Interviewer: How does an antibody grip a surface where acidic loops, basic side chains and oily groups lie close together? That is the problem posed by this site on an SCP2 domain-containing protein from Bacillaceae.

The target sequence is: MEKEVIRMLDECKMRYHLKALMPEKPFLVTFDNGSEAMTIALGRRVELAVVSLENPEADFLITGSPGCIQELLNGKEKLSLLSRRNEVKVTGTFRGLLFVESILTLCRVHDSEPVVI

The starting antibody Fv, our first reference, is: VH: DVQLQESGPSLVKPSQTLSLTCSVTGDSIGDEAWSWIRKFPGNRLEYMGYVPFDFQVNYNPSLKSRISITRDTSKNQYYLDLNSVTTEDTATYYCANERRLYWGQGTLVTVSA VL: DIVLTQSPATLSVTPGNSVSLSCRASQSVGYQLHWYQQKSHESPRLLIKAASSRASGIPSRFSGSGSGTDFTLSINSVETEDFGMYFCQQSYGFPSTFGGGTKLEIK

Predicted complex (target, then binder):
């Protein structure tokens, strides 16, 4: 999970225009895959980073299997779709869902072209 | 401060529908997820279901054929309907905020002939 | 469903002593395990959120620990107002589930 979170955050940092879309107050998102949990901070005036405090109070929480969380972090699936299918559970506001889904979609790593044999 | 108040009949006859209202003050129900939970005699707690957003309702599978949770954002209220009740549905019913885990004061509903 | 097993069912303690309450999950719930206190004729009161985060207004003598399947609520120097029922709840999976409770009573 940590590798995917860091990669997604690095993509967000490279997309400078996204800072203008972020809230002034830091927005904390926790991903809990059942084995581990990680919290990230998103905000206009904060470093986009993993929060080093263990289990900080989150503004938005996503729980699900390691596979579902991995697909979400890699931009393979939309958060709203996984939530409607009960493949992840979300806790937070509807505006929080829309914001987090937008960040995950916009900060996806573009996949390599399929390997041509 | 957020306040949750359950209301409805305290006595329901078997085979009827149990209908309860959760009135929320100090917060908008349209922006957050809210749940219904019941406590049976003997202190067993059961999560009945929740309404996270306008487009999604998640019911406990044990109740899926009998339960309906609805909302009215203009009245800032959540509703619980439980069909075809039996004496085993006698419990104290709570509504709760899913994110902050605040519970209402609860309302006792007795199912008897 | 994820089963939460609380132990002991009843815990008798003299005020001033410390106690630990156990909650064990049938499968991993990550950190999504919450602790409540319920006194007679009251609604449940959140004590600990997400395994270890003390809720607002909860005295520092309450603490939580654990992750995955094994969780502990600790009460240092129990006070007379602490007697009552204690429940754990997991919110990782659906449906959310509760433990059977531990009754904390005066010895």
């Amino acid at each position: 999970m940590e590798k995917e979170v860091i990669r997604m955050l690095d993509e967000c940092k490279m997309r400078y225009h996204l800072k203008a879309l972020m809230p002034e107050k830091p927005f904390l998102v926790t991903f809990d895959n059942g084995s581990e949990a990680m919290t990230i901070a998103l905000g206009r005036r904060v470093e986009l980073a993993v929060v080093s405090l263990e289990n900080p109070e989150a503004d938005f929480l996503i729980t699900g299997s390691p596979g579902c969380i991995q697909e979400l972090l890699n931009g393979k699936e939309k958060l709203s779709l996984l939530s409607r299918r009960n493949e992840v559970k979300v806790t937070g506001t509807f505006r929080g869902l829309l914001f987090v889904e937008s960040i995950l979609t916009l900060c996806r790593v573009h996949d390599s072209e399929p390997v041509v044999i | 401060d957020v306040q949750l108040q359950e209301s409805g009949p305290s006595l329901v006859k078997p085979s009827q529908t149990l209908s309860l209202t959760c009135s929320v003050t100090g917060d908008s129900i349209g922006d957050e997820a809210w749940s219904w939970i019941r406590k049976f005699p003997g202190n067993r707690l059961e999560y009945m279901g929740y309404v996270p957003f306008d487009f999604q309702v998640n019911y406990n599978p044990s109740l899926k054929s009998r339960i309906s949770i609805t909302r009215d954002t203009s009245k800032n209220q959540y509703y619980l309907d439980l069909n075809s009740v039996t004496t085993e549905d006698t419990a104290t019913y709570y509504c709760a905020n899913e994110r902050r885990l605040y519970w209402g004061q609860g309302t006792l509903v007795t199912v008897s002939a | 469903d994820i089963v939460l097993t609380q132990s002991p069912a009843t815990l008798s303690v003299t005020p001033g002593n410390s106690v630990s309450l156990s909650c064990r999950a049938s499968q991993s719930v990550g950190y999504q395990l919450h602790w409540y206190q319920q006194k007679s004729h009251e609604s449940p009161r959140l004590l600990i959120k997400a395994a270890s985060s003390r809720a607002s207004g909860i005295p520092s003598r309450f603490s939580g620990s654990g992750s995955g399947t094994d969780f502990t609520l600790s009460i240092n120097s129990v006070e007379t107002e602490d007697f009552g029922m204690y429940f754990c709840q997991q919110s990782y999976g659906f449906p959310s589930t509760f433990g059977g409770g531990t009754k904390l009573e005066i010895k």

Designer: It has to complement each patch while compensating polar groups for the water they lose. Every structure and binding effect here, however plausible, is computed rather than measured. Numbering runs sequentially along each chain, and residues without a heavy-chain or light-chain label are the target's.

Interviewer: If light-chain Lys49Gln were built, would it beat the reference?

Designer: Probably not; it is predicted to fall far short. This framework lysine forms a salt bridge with Glu57, and the mutant has no reliable binding pose. Glutamine can hydrogen-bond but is neutral, so the missing charge is a likely cause.

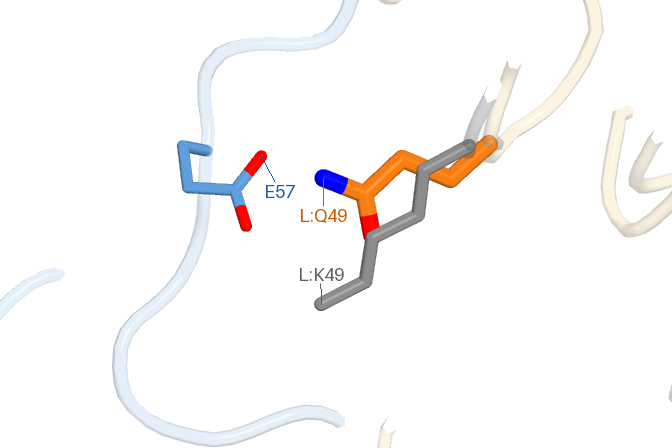
Light-chain Lys49Gln overlaid on the reference pose near Glu57, with the old side chain gray, the new one orange and target residues blue. Dashes in these pictures mark polar contacts in a single prediction; the discussion ignores those that don't recur across predictions.

Interviewer: Summarise the binding consequence of heavy-chain Arg99Tyr.

Designer: Greatly reduced binding, by prediction. The arginine, in CDR-H3, rests against Thr91, whereas the tyrosine mutant cannot be placed with confidence. A rigid, neutral ring may be a poor substitute for a long, flexible, charged side chain.

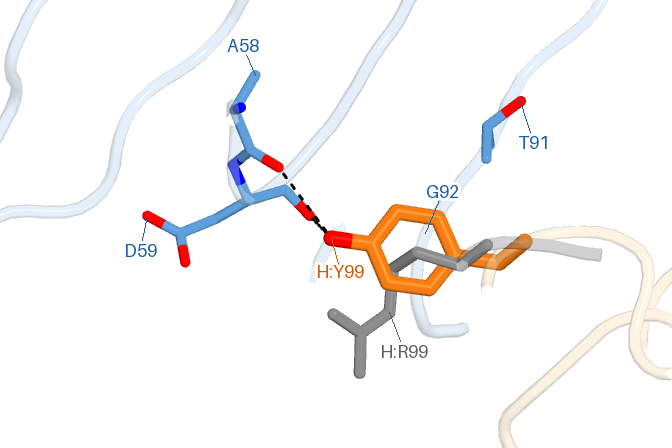
Heavy-chain Arg99Tyr with target Ala58, Asp59, Thr91 and Gly92.

Interviewer: Tell me what light-chain Gly30Ile does to affinity.

Designer: It lowers predicted affinity sharply. This CDR-L1 glycine makes a backbone-to-backbone hydrogen bond with Gly34, in a target loop. The mutant's pose is uncertain, but I suspect a bulky hydrocarbon is ill suited to such polar surroundings.

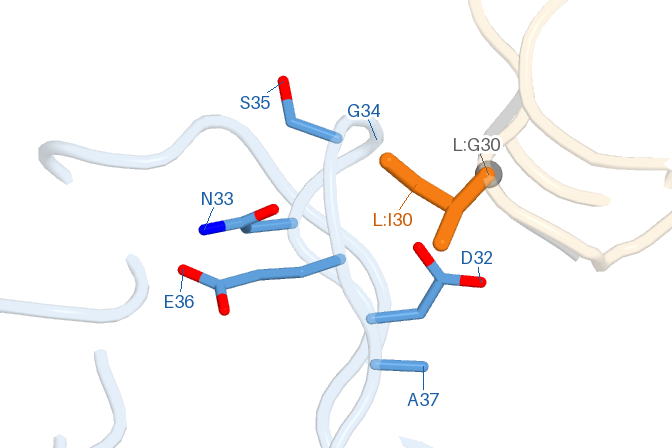
Light-chain Gly30Ile overlaid on the reference pose beside target residues Asp32 through Ala37.

Interviewer: Would light-chain Lys49Gly bind better than the reference?

Designer: It is expected to do far worse. Glycine removes the side chain that reaches Glu57, and no dependable pose emerges. Since glutamine also fares badly, the loss of positive charge is the simplest shared explanation.

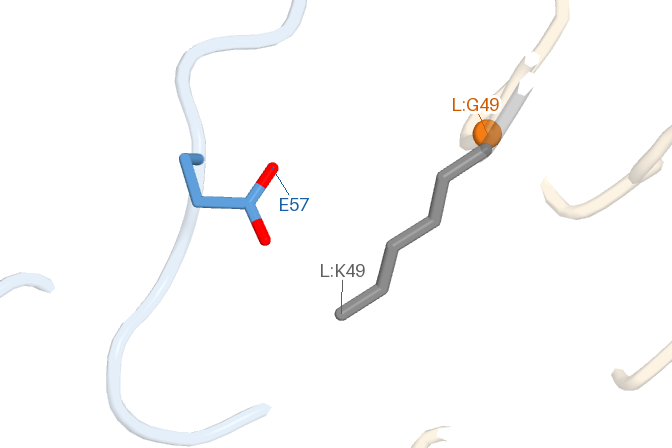
Light-chain Lys49Gly overlaid on the reference pose near target Glu57.

Interviewer: What is the consequence of heavy-chain Phe53Gln?

Designer: Much weaker modelled binding. This CDR-H2 ring nestles against Val90, Thr93, Phe94 and Leu97, a largely nonpolar patch where a strand leads into a helix. The mutant's placement is unresolved; presumably a polar amide cannot replace that broad hydrophobic face.

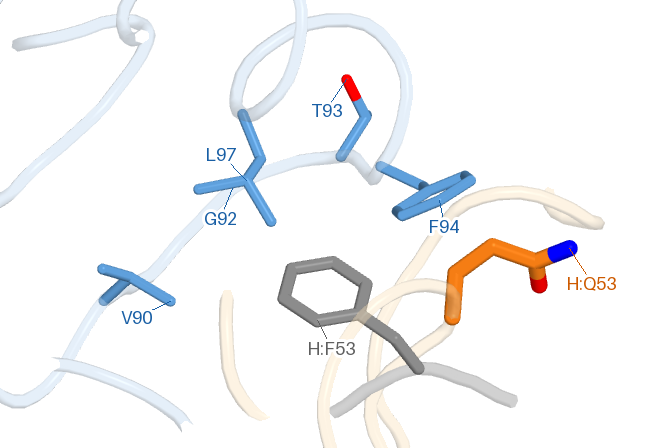
Heavy-chain Phe53Gln overlaid on the reference pose among target Val90, Gly92, Thr93, Phe94 and Leu97.

Interviewer: What does heavy-chain Phe55Gly do to affinity?

Designer: Computed affinity drops steeply. This ring, also in CDR-H2, lies against the helical residues Arg84, Phe94 and Leu97. Glycine gives no convincing pose. It probably leaves that surface uncovered, and may loosen the antibody loop too.

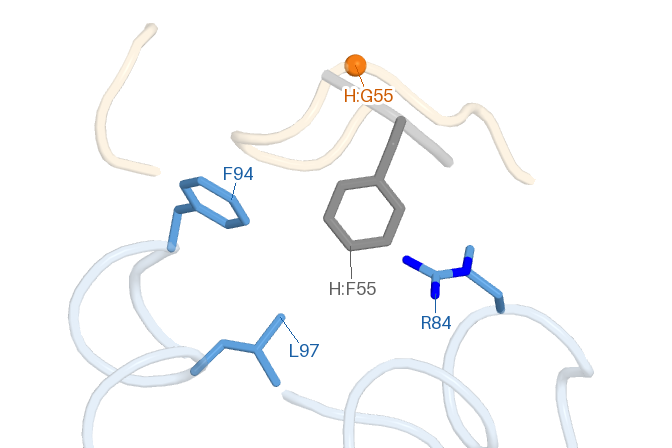
Heavy-chain Phe55Gly overlaid on the reference pose with target Arg84, Phe94 and Leu97.

Interviewer: Would heavy-chain Phe53Tyr outdo the reference?

Designer: Probably not; it is predicted to fall short, though less severely than glutamine. Its pose is also doubtful. Keeping the ring may preserve some fit against Val90, Phe94 and Leu97, while the added hydroxyl could be crowded or lack a partner.

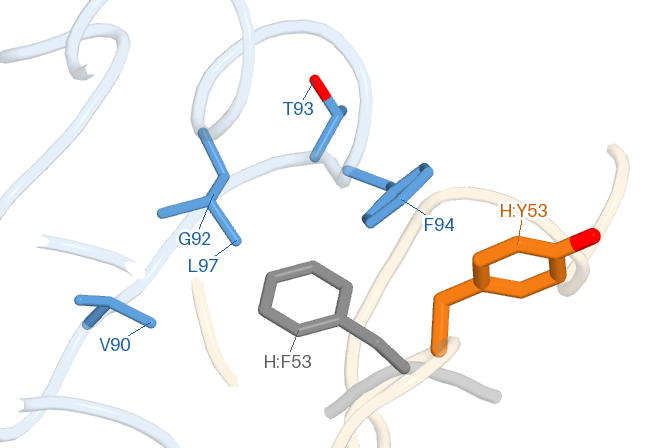
Heavy-chain Phe53Tyr with target Val90, Gly92, Thr93, Phe94 and Leu97.

Interviewer: Sum up the effect of light-chain Gly30Thr.

Designer: Enhanced binding is predicted, so this mutant becomes the reference. In place of glycine's backbone bond to Gly34, threonine hydrogen-bonds to Asp32 and sits against Asp32 and Gly34. It branches like isoleucine but is smaller and carries a hydroxyl, which may explain their different outcomes.

The wider interface shifts too, so the benefit may not be purely local. Heavy-chain Asp54 gains a salt bridge with Arg84, heavy-chain Asp31 settles against Arg95, and heavy-chain Phe55 reaches Ser83. Meanwhile, heavy-chain Glu98 loses its salt bridge to Lys89, heavy-chain Arg99 leaves Thr91, and light-chain Ser28 loses its bond to the Gly34 backbone.

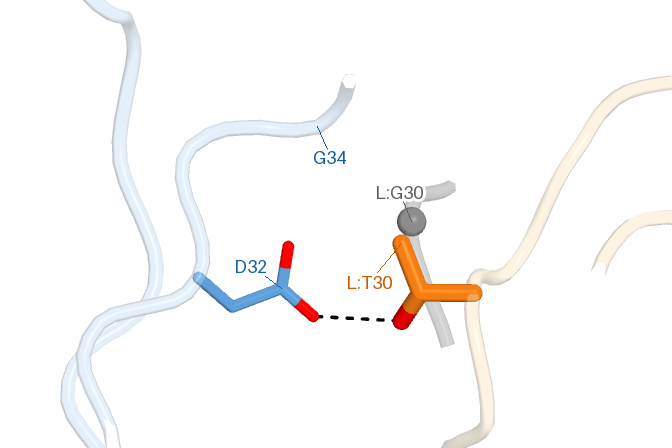
Light-chain Gly30Thr with target Asp32 and Gly34.

Interviewer: How does heavy-chain Asp54Phe affect affinity?

Designer: It lowers it greatly in the prediction. This CDR-H2 aspartate supplies the new salt bridge to Arg84, and the mutant has no trustworthy pose. Although the neighbouring positions suit phenylalanine, this one seems to need a partner for the arginine's charge.

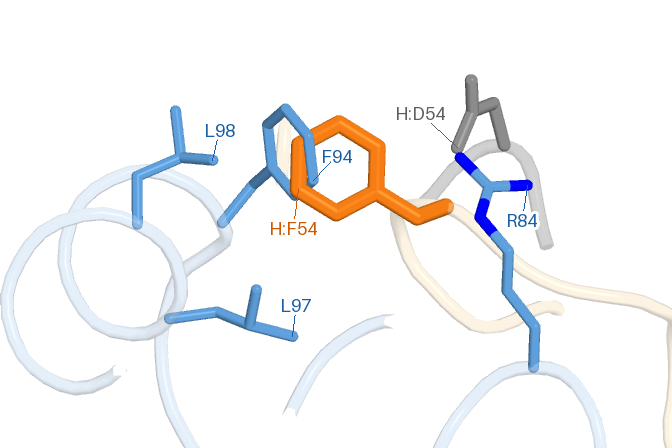
Heavy-chain Asp54Phe overlaid on the reference pose near target Arg84, Phe94, Leu97 and Leu98.

Interviewer: Built on this reference, would heavy-chain Phe55Gly come out ahead?

Designer: No, it is again expected to trail badly. The ring now covers Ser83 as well as Arg84, Phe94 and Leu97, and without it the pose is unreliable. The light-chain threonine apparently cannot make up for that lost packing.

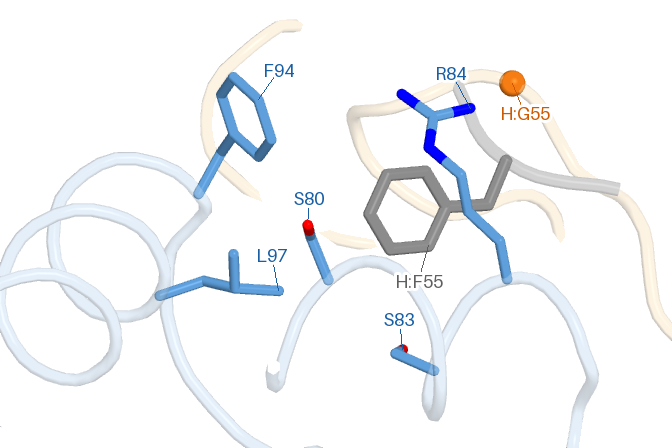
Heavy-chain Phe55Gly overlaid on the reference pose with target Ser80, Ser83, Arg84, Phe94 and Leu97.

Interviewer: Summarise what follows from heavy-chain Asn58Asp.

Designer: A large predicted loss of binding. The CDR-H2 asparagine hydrogen-bonds to Asn86 in a target loop; the mutant's position is unclear. Aspartate has nearly the same shape, but it cannot donate a side-chain hydrogen bond and its charge is costly to bury. Either could matter.

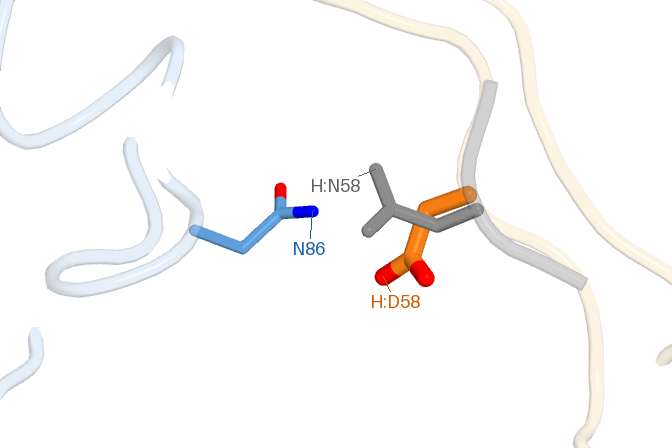
Heavy-chain Asn58Asp overlaid on the reference pose beside target Asn86.

Interviewer: Tell me what light-chain Thr30Pro does to affinity.

Designer: Modelled affinity falls a long way. Threonine bonds to Asp32 and touches Gly34, while proline yields no credible pose. Proline lacks both the hydroxyl and a backbone NH, and it constrains the loop. Together with isoleucine, it suggests that a side chain here should be small and polar.

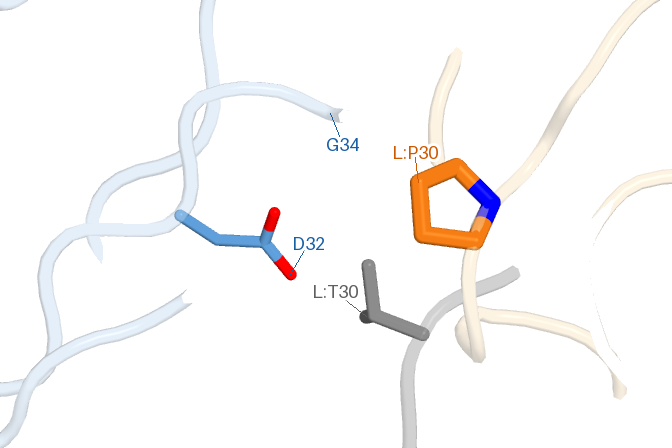
Light-chain Thr30Pro with target Asp32 and Gly34.

Interviewer: If heavy-chain Asp31Gln were made, would it beat the reference?

Designer: Most likely not; the prediction puts it far behind. This CDR-H1 aspartate forms a salt bridge with Arg95, hydrogen-bonds to the backbone of Phe94 and Arg95, and touches Thr93. The mutant's pose is unsettled. A short carboxylate probably suits the exposed NH groups at the start of this helix better than a longer, neutral amide.

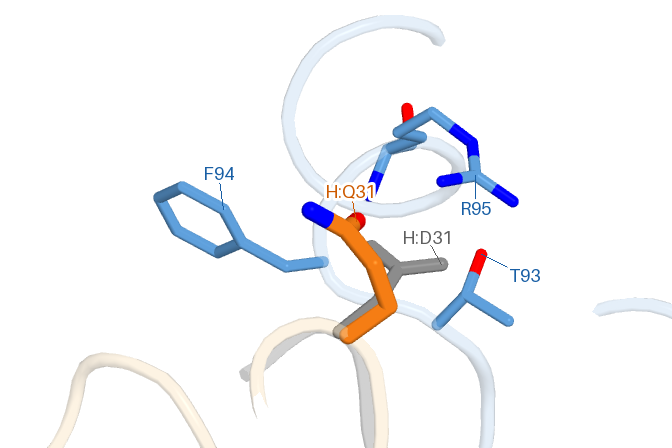
Heavy-chain Asp31Gln overlaid on the reference pose with target Thr93, Phe94 and Arg95.

Interviewer: What is the binding consequence of heavy-chain Arg99Asn?

Designer: Reduced binding, as computed. In this reference the arginine lies along Gly92 and Thr93. Asparagine stays against Gly92 and hydrogen-bonds to its backbone, but loses Thr93. The new bond apparently does not repay the loss of arginine's reach or charge.

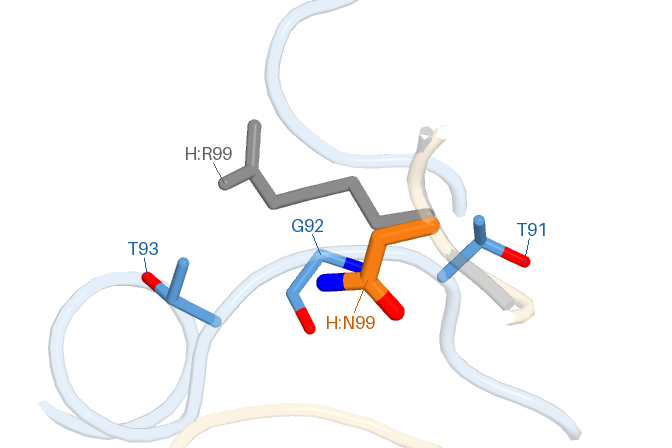
Heavy-chain Arg99Asn with target Thr91, Gly92 and Thr93.

Interviewer: And what does heavy-chain Glu32Asn do to affinity?

Designer: It cuts predicted affinity severely. This CDR-H1 glutamate only grazes Gly92 and Thr93, and the mutant has no well-defined pose. Such slight contact does not explain so large an effect.

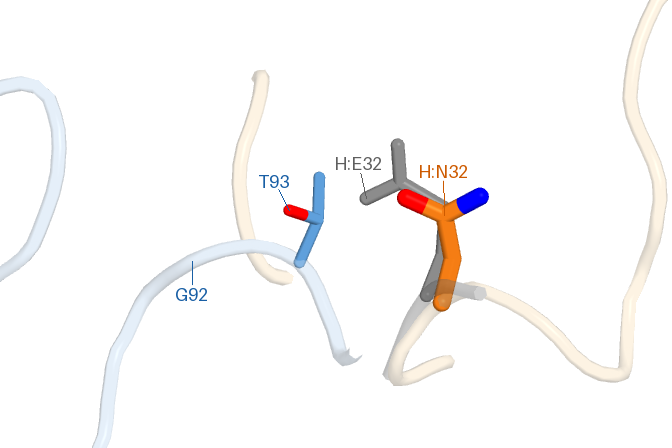
Heavy-chain Glu32Asn overlaid on the reference pose near target Gly92 and Thr93.

Interviewer: Would light-chain Tyr92Lys surpass the reference?

Designer: Most likely, yes; it is predicted to bind better and becomes the reference, keeping light-chain Thr30. The CDR-L3 tyrosine lies against Asp32, Gly34 and Thr63, while lysine touches only Gly34. Light-chain Tyr31 regains a hydrogen bond to Glu54, but heavy-chain Asp31 loses touch with Thr93, and light-chain Thr30 with Gly34. These contacts do not clearly explain the gain. A positive charge may suit the acidic neighbourhood, though the lysine forms no salt bridge.

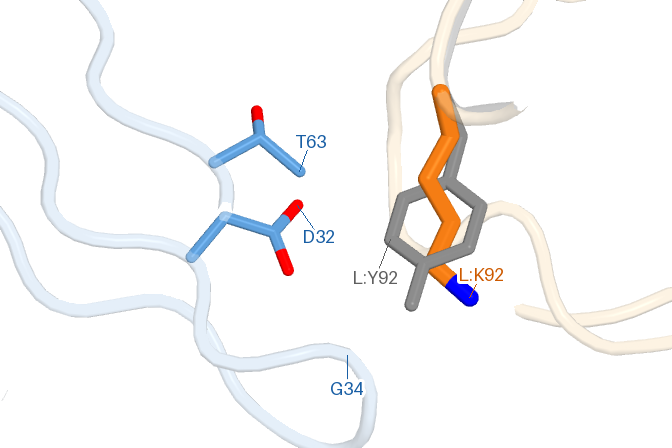
Light-chain Tyr92Lys with target Asp32, Gly34 and Thr63.

Interviewer: Summarise the effect of heavy-chain Arg99Asn on this reference.

Designer: Greatly reduced binding is expected, a larger setback than before. Asparagine again gives up Thr93 and bonds to the Gly92 backbone, while heavy-chain Asp31 recovers its contact with Thr93. Why the penalty grows is unclear, but neither tyrosine nor asparagine substitutes well for this arginine.

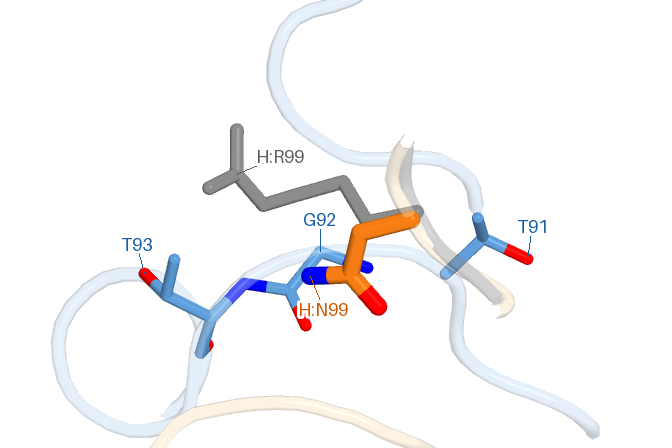
Heavy-chain Arg99Asn in the updated reference, with target Thr91, Gly92 and Thr93.

Interviewer: Tell me what light-chain Gln32Arg does to affinity.

Designer: It lowers computed affinity substantially. This CDR-L1 glutamine hydrogen-bonds to Asp32 and Thr63 and rests on Leu61, all in target strands. Arginine keeps Leu61 and forms a salt bridge with Asp32, but drops the Thr63 bond. Light-chain Thr30 also loses Asp32 and light-chain Tyr31 loses its bond to Glu54, although heavy-chain Asp31 regains Thr93. The larger side chain seems to win its salt bridge by disrupting the surrounding network.

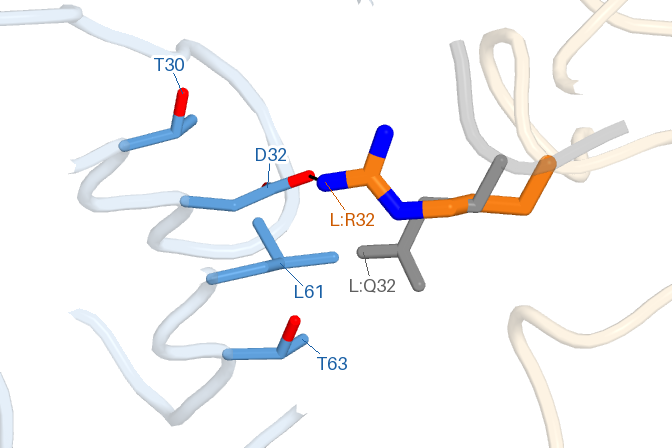
Light-chain Gln32Arg with the target's Thr30, Asp32, Leu61 and Thr63.

Interviewer: Which design comes out best overall?

Designer: The one carrying light-chain Gly30Thr and Tyr92Lys. It is predicted to bind far better than the starting antibody, and its interface is modelled with confidence.

Its sequence is: VH: DVQLQESGPSLVKPSQTLSLTCSVTGDSIGDEAWSWIRKFPGNRLEYMGYVPFDFQVNYNPSLKSRISITRDTSKNQYYLDLNSVTTEDTATYYCANERRLYWGQGTLVTVSA VL: DIVLTQSPATLSVTPGNSVSLSCRASQSVTYQLHWYQQKSHESPRLLIKAASSRASGIPSRFSGSGSGTDFTLSINSVETEDFGMYFCQQSKGFPSTFGGGTKLEIK

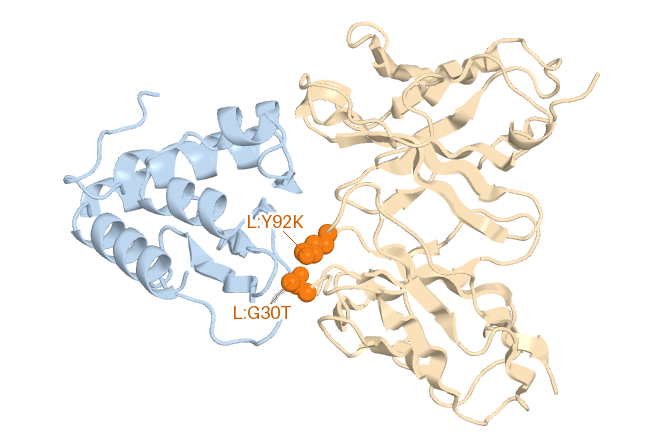
The final complex, with the target pale blue, the antibody pale orange and the side chains that differ from the start as orange spheres.

Interviewer: So what does this target want from a binder?

Designer: The predictions favor phenylalanines at heavy-chain 53 and 55, covering the patch around Phe94, with short acidic residues at heavy-chain 31 and 54 facing Arg95 and Arg84. They also favor a neutral amide at heavy-chain 58 for Asn86, arginine at heavy-chain 99 along Gly92 and Thr93, and glutamate at heavy-chain 32, for reasons the contacts leave open.

On the light chain, they favor a small hydroxyl-bearing residue at 30 and glutamine at 32, sharing the target's Asp32, and lysine over tyrosine at 92. Light-chain Lys49 is worth keeping on the evidence of the starting design, although its salt bridge is not seen in the final interface.

They argue against removing the heavy-chain rings or making them more polar, neutralising the charges that face the target's arginines, and putting isoleucine or proline at light-chain 30. Even a new hydrogen bond or salt bridge can accompany weaker predicted binding when existing contacts are lost to make it.